Scientist: The target is (R)-mandelonitrile lyase from Rhizobiaceae: MADHSRRNLLKAGAALAALPVAAGFAGSAVAQETAGASGANTQQIQITPNRSTPSVIGDPAQFSGHVVIDPLFPANEFTGATGGLVTFAPGARTAWHTHPAGQILMVTEGRGWIQEEGSEKREINPGDVIWIPVGVNHWHGATNTSGMAHTAISYMRDGSNVIWGELVTDEEFAN

The starting minibinder is: MEGLSEEDKALVIAARKLAAEYAQSSMAGASEDELDAILEKIEETMEKMSPEARAFFEKYGLQLVLIYLKR

Modelled complex:
């Protein structure tokens, strides 16, 4: 049986605000299947041409500066993850946030920064592969002088792949 | 966390790290006893917080714990 702590924490969460979800990806036809390619009962290999999906501007509640998000694929029951390509102008970055099921970033262009809460900022560069473990509070983005782009594979748990926190201040970004 | 004392900031960070431990241990198939021990540490850490810090953690940090409580 769960004890007093479980019950107390559930009580503390009773007024919990709606969890942020990757809502910008939910309505997109990210992976449009090649209709009529086969009469089989199974799906076939699906190719989504580069830049064939509508871009989304980063929500200012979740990003500082100019950020463009290109959805790559929605989550499904087999993958359990969304895919996106995220492009940051110089000075642009995410808010502080966590991933309830983790995230992989693959840096493709420019120069960026990532910072785990309680640690120093680290530079990230094209070819870097970054695993962000479940629940690690962090931010990432471009540097102050260079844009940056990365793909992201963001794993789903209970319909969520991100829990947003506060925006990263200019002072936090500079340090 | 602007406006929180340095002691309260440290407690919020500690509670977030415990929340991450709870979630990661849950995914790794930890026993109910191990998970309950982490929940007790989270509650104990929250009890040391000022009311302001506790409200901040409940709004921005507790969500991860609640996701994994529902398994």
């Amino acid at each position: 049986m769960a004890d007093h702590s479980r019950r107390n924490l559930l009580k503390a969460g009773a007024a919990l605000a709606a969890l942020p979800v990757a809502a910008g990806f939910a309505g997109s036809a990210v992976a449009q299947e090649t209709a009529g390619a086969s009469g089989a009962n199974t799906q076939q290999i699906q190719i989504t041409p580069n830049r064939s999906t509508p871009s989304v501007i980063g929500d200012p509640a979740q990003f500082s500066g100019h950020v463009v998000i290109d959805p790559l694929f929605p989550a499904n029951e087999f993958t359990g993850a969304t895919g996106g390509l995220v492009t940051f102008a110089p000075g642009a970055r995410t808010a502080w946030h966590t991933h309830p099921a983790g995230q992989i970033l693959m840096v493709t262009e420019g120069r960026g920064w990532i910072q785990e809460e309680g640690s120093e900022k680290r530079e990230i560069n094209p070819g870097d592969v970054i695993w962000i473990p479940v629940g690690v509070n962090h931010w990432h983005g471009a540097t102050n002088t260079s844009g940056m782009a990365h793909t992201a594979i963001s794993y789903m748990r209970d319909g969520s792949n991100v829990i947003w926190g506060e925006l990263v201040t200019d002072e936090e970004f500079a340090n | 966390m602007e406006g929180l004392s340095e002691e309260d900031k440290a407690l919020v960070i500690a509670a977030r790290k415990l929340a991450a431990e709870y979630a990661q241990s849950s995914m790794a198939g930890a026993s109910e006893d191990e998970l309950d021990a982490i929940l007790e540490k989270i509650e104990e850490t929250m009890e040391k917080m000022s009311p302001e810090a506790r409200a901040f953690f409940e709004k921005y940090g507790l969500q991860l714990v609640l996701i994994y409580l529902k398994r």

All structures and outcomes here are computed, and none reflects a measured affinity.

What does D36P do?

Colleague: It makes a much poorer predicted binder. D36, in the binder's second helix, has no lasting target contact, while proline touches target A2. Proline lacks a backbone NH, so it may disturb the helix. We keep the starting design.

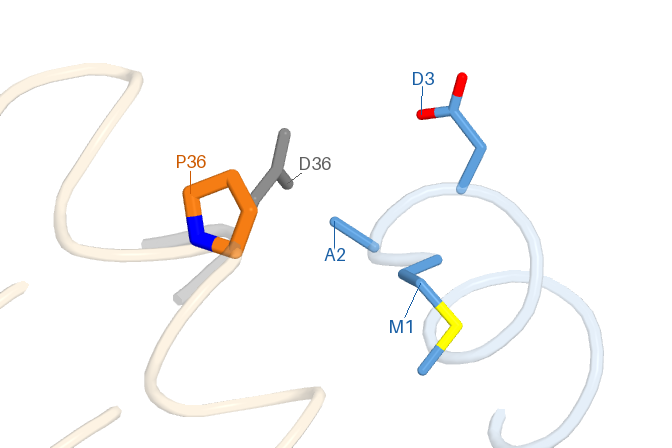
D36P near target M1, A2 and D3, with the old side chain gray, the new one orange and target residues blue. These views use one predicted model apiece and draw its polar contacts as dashes; the text counts only contacts that most of the models share.

Scientist: What about M1N+E43M?

Colleague: Predicted binding is reduced. The binder's first residue loses its backbone hydrogen bond to target E166. In helix 2, methionine lies against target S5, N8 and L9 but cannot replace glutamate's hydrogen bonds to S5 and N8. The binder also shifts, breaking its R16 salt bridge to target E117. Either substitution could be responsible, and neither stays.

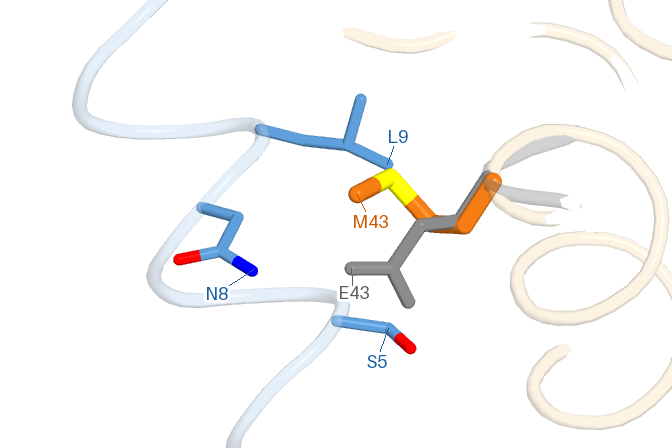
E43M with target S5, N8 and L9, the old binder overlaid on the new pose.

Scientist: And I13L+G29K?

Colleague: The modelled interface deteriorates. I13 in helix 1 rests against target E117, whereas leucine meets target S52 in a shifted pose. The new loop lysine only grazes target T145. Binder R16 again loses its salt bridge, which may contribute, and both substitutions are dropped.

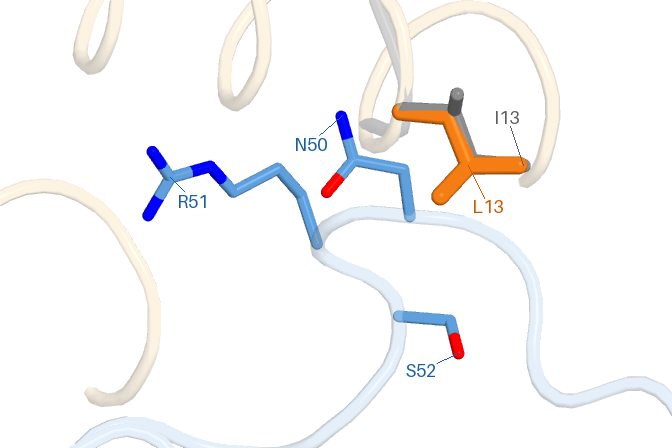
I13L with target N50, R51 and S52, the old binder overlaid on the new pose.

Scientist: How does Y60F+I67M fare?

Colleague: It is a better predicted binder and becomes the best design so far. Loop position 60 sheds its hydroxyl but still touches target G165. In helix 4, methionine keeps isoleucine's contact with target P100, and adds contact with I163 and a hydrogen bond from its backbone to R157. The flexible chain may fit better, though the credit belongs to the pair.

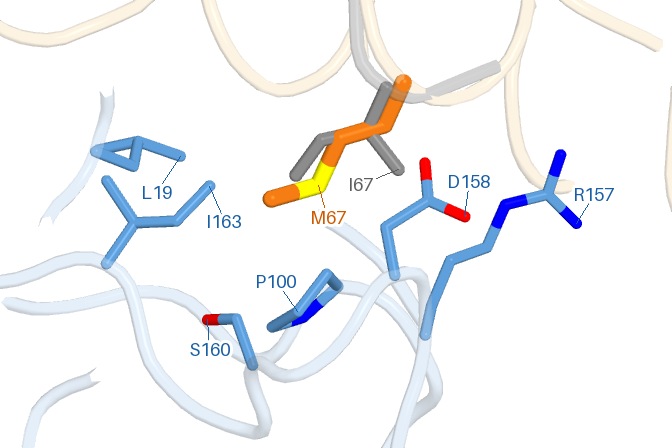
I67M among target L19, P100, R157, D158, S160 and I163.

Scientist: What happens with M27R+L69I?

Colleague: Predicted binding falls sharply, with no reliable placement of the binder. Beforehand, M27 in helix 1 touches target V134, while L69 in helix 4 touches target R6 and L10 and hydrogen-bonds to R6 through its backbone. Added charge or altered branching could upset these contacts. We keep neither.

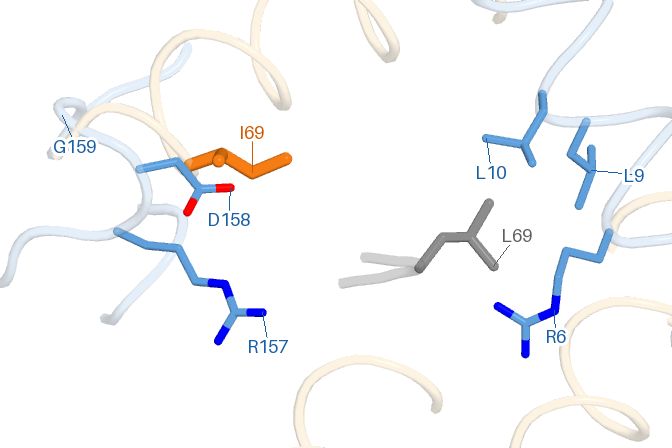
L69I overlaid on the earlier pose, near target R6, L9, L10 and R157.

Scientist: What does K59Q do?

Colleague: It gives a poorer predicted binder. K59 in helix 3 only brushes target L16, and glutamine just skims L16, L19 and P20. The binder moves and loses its links to target E117 and E166, which such faint local contacts don't explain. Lysine stays.

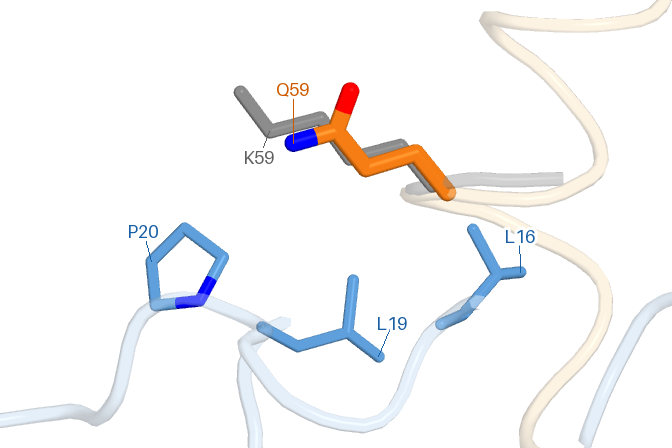
K59Q with target L16, L19 and P20, the old binder overlaid on the new pose.

Scientist: How about R16S+L62I?

Colleague: The modelled interface deteriorates severely, leaving the binding position uncertain. Serine is too short and uncharged to replace R16's salt bridge to target E117. Isoleucine adds branching near the backbone of helix 4, where L62 meets target A12. Either could hurt, and both are discarded.

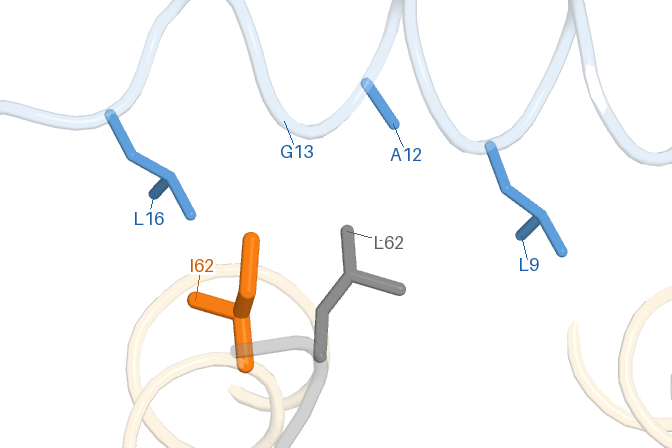
L62I overlaid on the earlier pose, near target L9, A12, G13 and L16.

Scientist: And M27R alone?

Colleague: It is a far poorer predicted binder, without a dependable pose, so methionine stays. Arginine brings charge to the contact with nonpolar target V134, which this design apparently cannot accommodate. That could account for the M27R+L69I result, leaving L69I's own effect unknown.

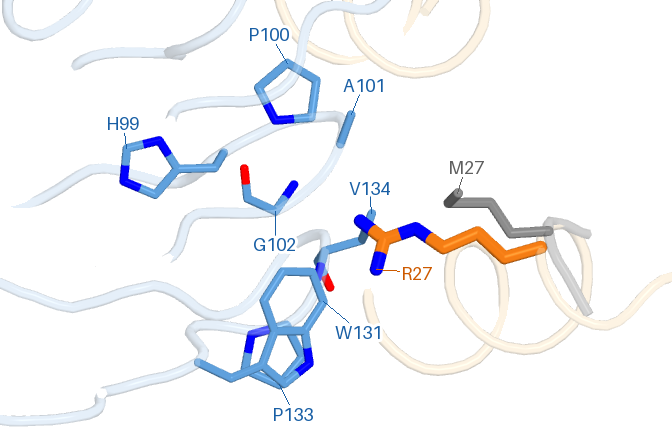
M27R overlaid on the earlier pose, near target P100, W131, P133 and V134.

Scientist: What comes of Y68F?

Colleague: Predicted binding is about the same. Y68 in helix 4 hydrogen-bonds to the backbone of target P100 and touches V134 and R157. Phenylalanine, lacking the hydroxyl, instead meets target T87, A89, P90 and G147 as the binder shifts. The similar outcome thus describes a different interface, and we retain tyrosine.

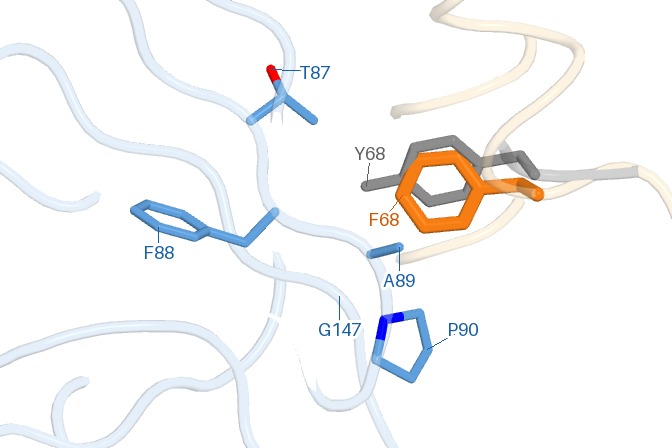
Y68F with target T87, F88, A89, P90 and G147, the old binder overlaid on the new pose.

Scientist: What about F56K?

Colleague: The modelled interface improves, making this the best design so far. Phenylalanine in helix 3 merely lies against target E166, whereas lysine forms a salt bridge with it, probably a better match for an acidic neighbor. Binder F60 also gains target H97 and T98, and binder E58 gains target L16, although binder R16 loses target N137.

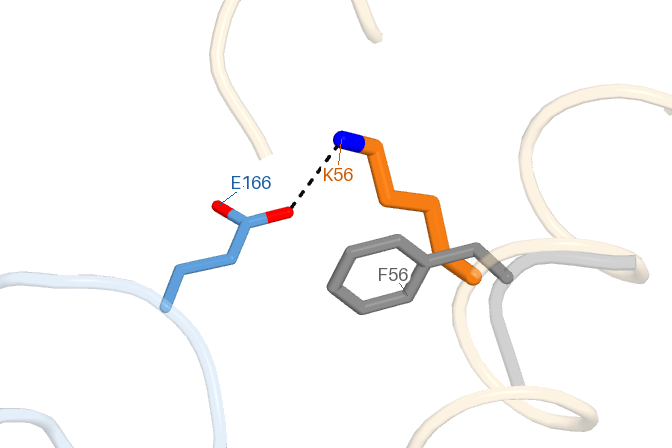
F56K beside target E166.

Scientist: How does A20Y+Y68W do?

Colleague: Predicted binding is greatly reduced, and no trustworthy pose emerges. A20 in helix 1 sits against target G135, where tyrosine may not fit. Tryptophan enlarges position 68 and removes the hydroxyl available to target P100. Crowding at either site is plausible, and we keep neither.

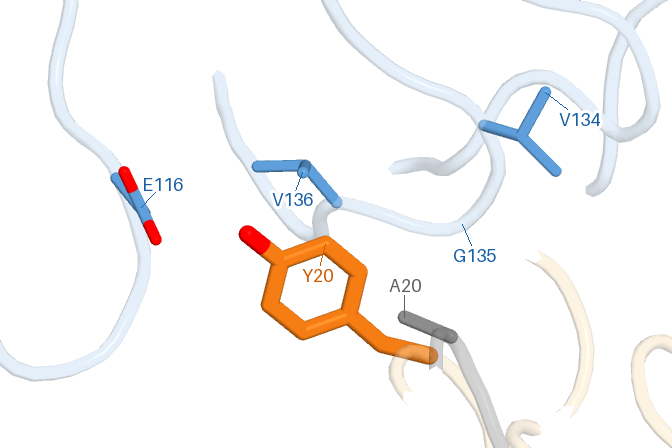
A20Y near target E116, V134, G135 and V136.

Scientist: And M27R+D36E?

Colleague: Predicted binding is essentially unchanged, so the pair is not adopted. Arginine gives up target V134 and lies near the like-charged R157. Position 36 trades its contact with target A2 for a hydrogen bond to the backbone of S5. M27R's earlier penalty evidently depends on context, but both K56 and E36 are new since then, so the cause is unclear.

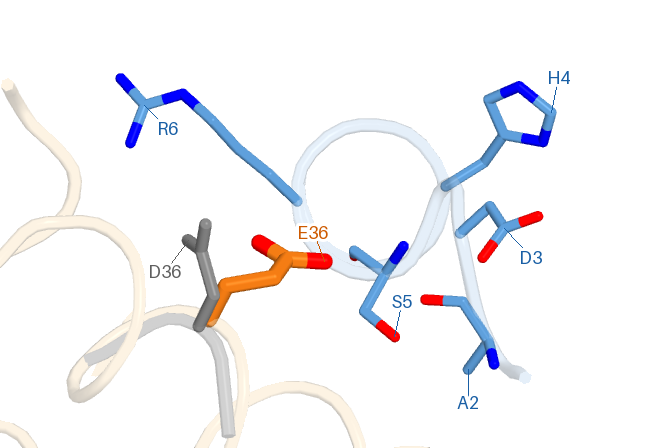
D36E near target A2, D3, H4, S5 and R6.

Scientist: What does D36E do by itself?

Colleague: The modelled interface holds about level. The longer acid keeps target A2 and reaches the backbone of S5, while binder E58 loses target L16. An extra hydrogen bond brings no clear gain here, and aspartate stays.

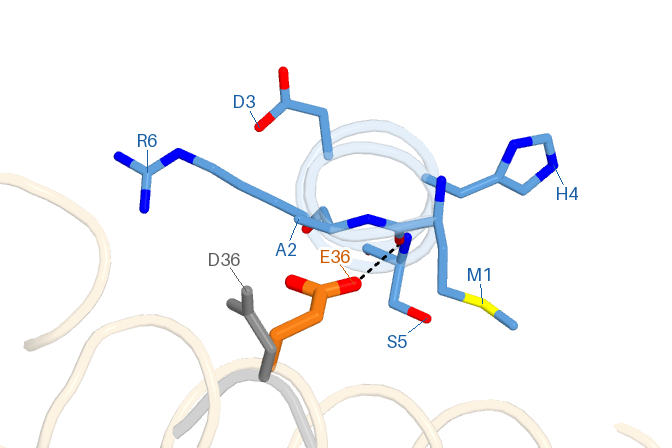
D36E beside target residues M1 through R6.

Scientist: What about R16Y+L69F?

Colleague: That is a much poorer predicted binder, with no settled placement. Tyrosine cannot form the salt bridge to target E117, and phenylalanine may crowd target R6 and L10. Both R16 replacements fare badly, suggesting its charge matters, but each comes with another substitution. Neither change is kept.

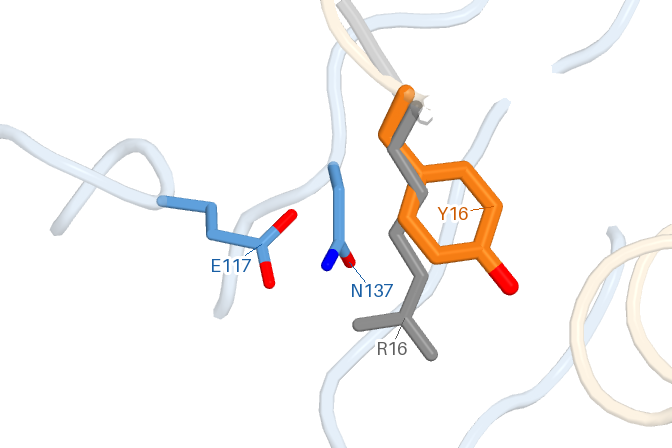
R16Y overlaid on the earlier pose, near target E117 and N137.

Scientist: How does Q63K+Y68N turn out?

Colleague: Predicted binding hardly changes, and the best design so far stands. In helix 4, position 63 switches from target V21 to I163. Asparagine gives up tyrosine's contacts with target P100 and V134 but hydrogen-bonds to R157, perhaps compensating. An aromatic ring at 68 seems dispensable in this combination.

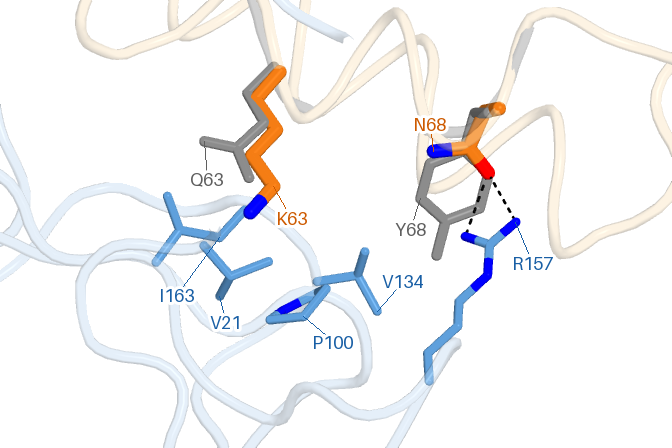
Q63K+Y68N with target V21, P100, V134, R157 and I163.

Scientist: And F60Y+L69V?

Colleague: It is a comparable predicted binder and is not carried forward. Tyrosine keeps most of phenylalanine's contacts, adding hydrogen bonds to target N137 and the backbones of H97 and T98. The smaller valine still touches target R6 but loses L10 and the backbone hydrogen bond, which binder R71 and K70 respectively pick up. Gains and losses may cancel.

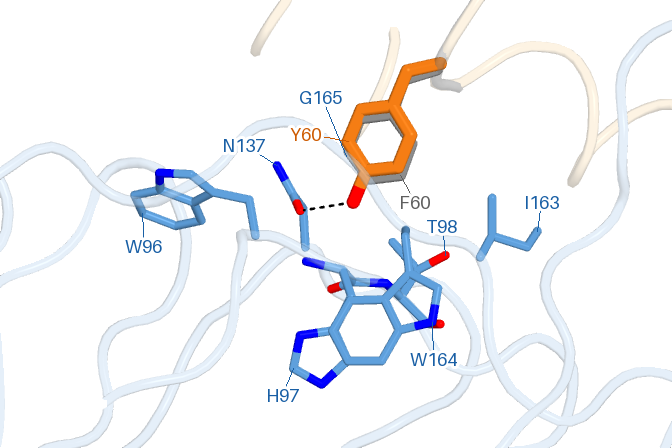
F60Y among target W96, H97, T98, N137, I163, W164 and G165.

Scientist: What happens with E43Q+F60L?

Colleague: The modelled interface deteriorates badly, and the pose becomes unreliable. Glutamine removes the charge facing target S5 and N8, though it can still hydrogen-bond. Leucine may not fill the space the ring occupies between target H97, T98, N137 and I163 to G165. Their effects can't be separated, and both are dropped.

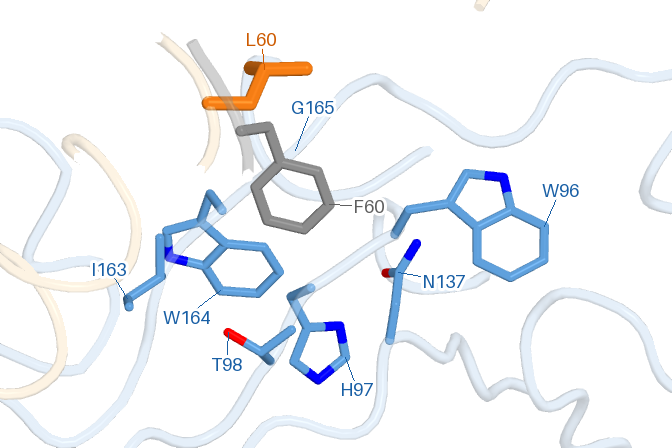
F60L overlaid on the earlier pose, near target H97, T98, N137 and I163 to G165.

Scientist: What does E58P do?

Colleague: Predicted binding drops steeply. Proline still touches target L16, but K56 loses its salt bridge to target E166, and F60 loses target H97 and T98. Proline probably distorts helix 3, displacing these neighbors, so glutamate stays.

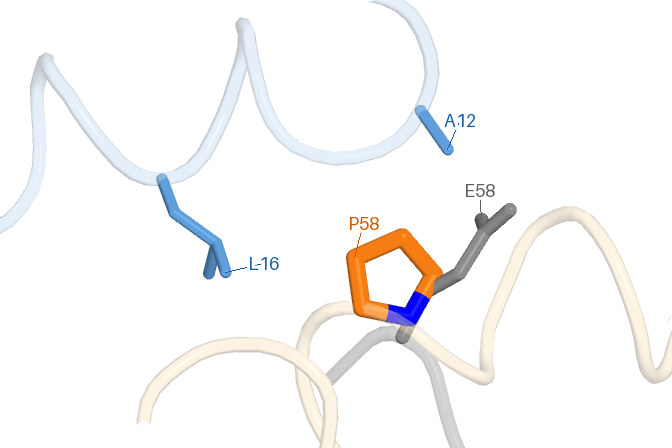
E58P near target A12 and L16.

Scientist: Which design is best overall?

Colleague: The one carrying F56K+Y60F+I67M, a far better predicted binder than the start, with a confidently modelled interface: MEGLSEEDKALVIAARKLAAEYAQSSMAGASEDELDAILEKIEETMEKMSPEARAKFEKFGLQLVLMYLKR

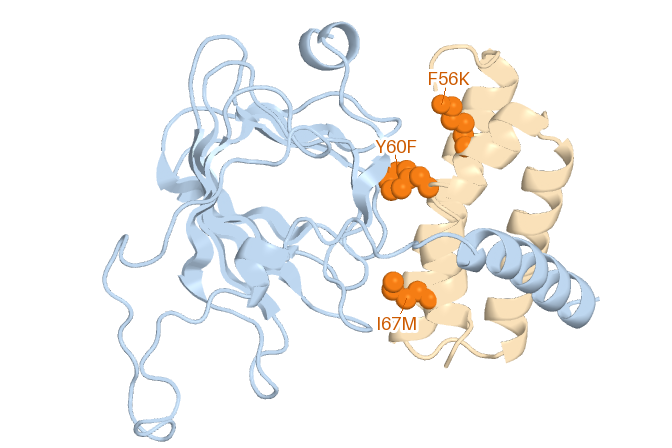
The final complex, with the target pale blue, the binder pale orange and side chains that differ from the start as orange spheres.

Scientist: What does this target want from a binder?

Colleague: The predictions favor positive side chains facing its two glutamates: K56 for E166 and, less directly established, R16 for E117. They favor an aromatic ring at 60, phenylalanine or tyrosine, against target H97, T98 and I163 to G165, and methionine at 67 beside target P100 and R157, though neither position is changed in isolation.

Along the target's N-terminal helix, the favored design has leucines at 39, 62, 66 and 69 for nonpolar contact, with E43 hydrogen-bonding to target S5 and N8. It keeps a small residue at 20 against target G135 and methionine at 27 against V134. Position 36 accepts either acid, and 68 has some latitude.

The predictions argue against proline at 36 or 58 and glutamine at 59. Arginine at 27 is risky depending on context, and bulky rings at 20 or 69 and tryptophan at 68 are suspect, on evidence from paired substitutions only.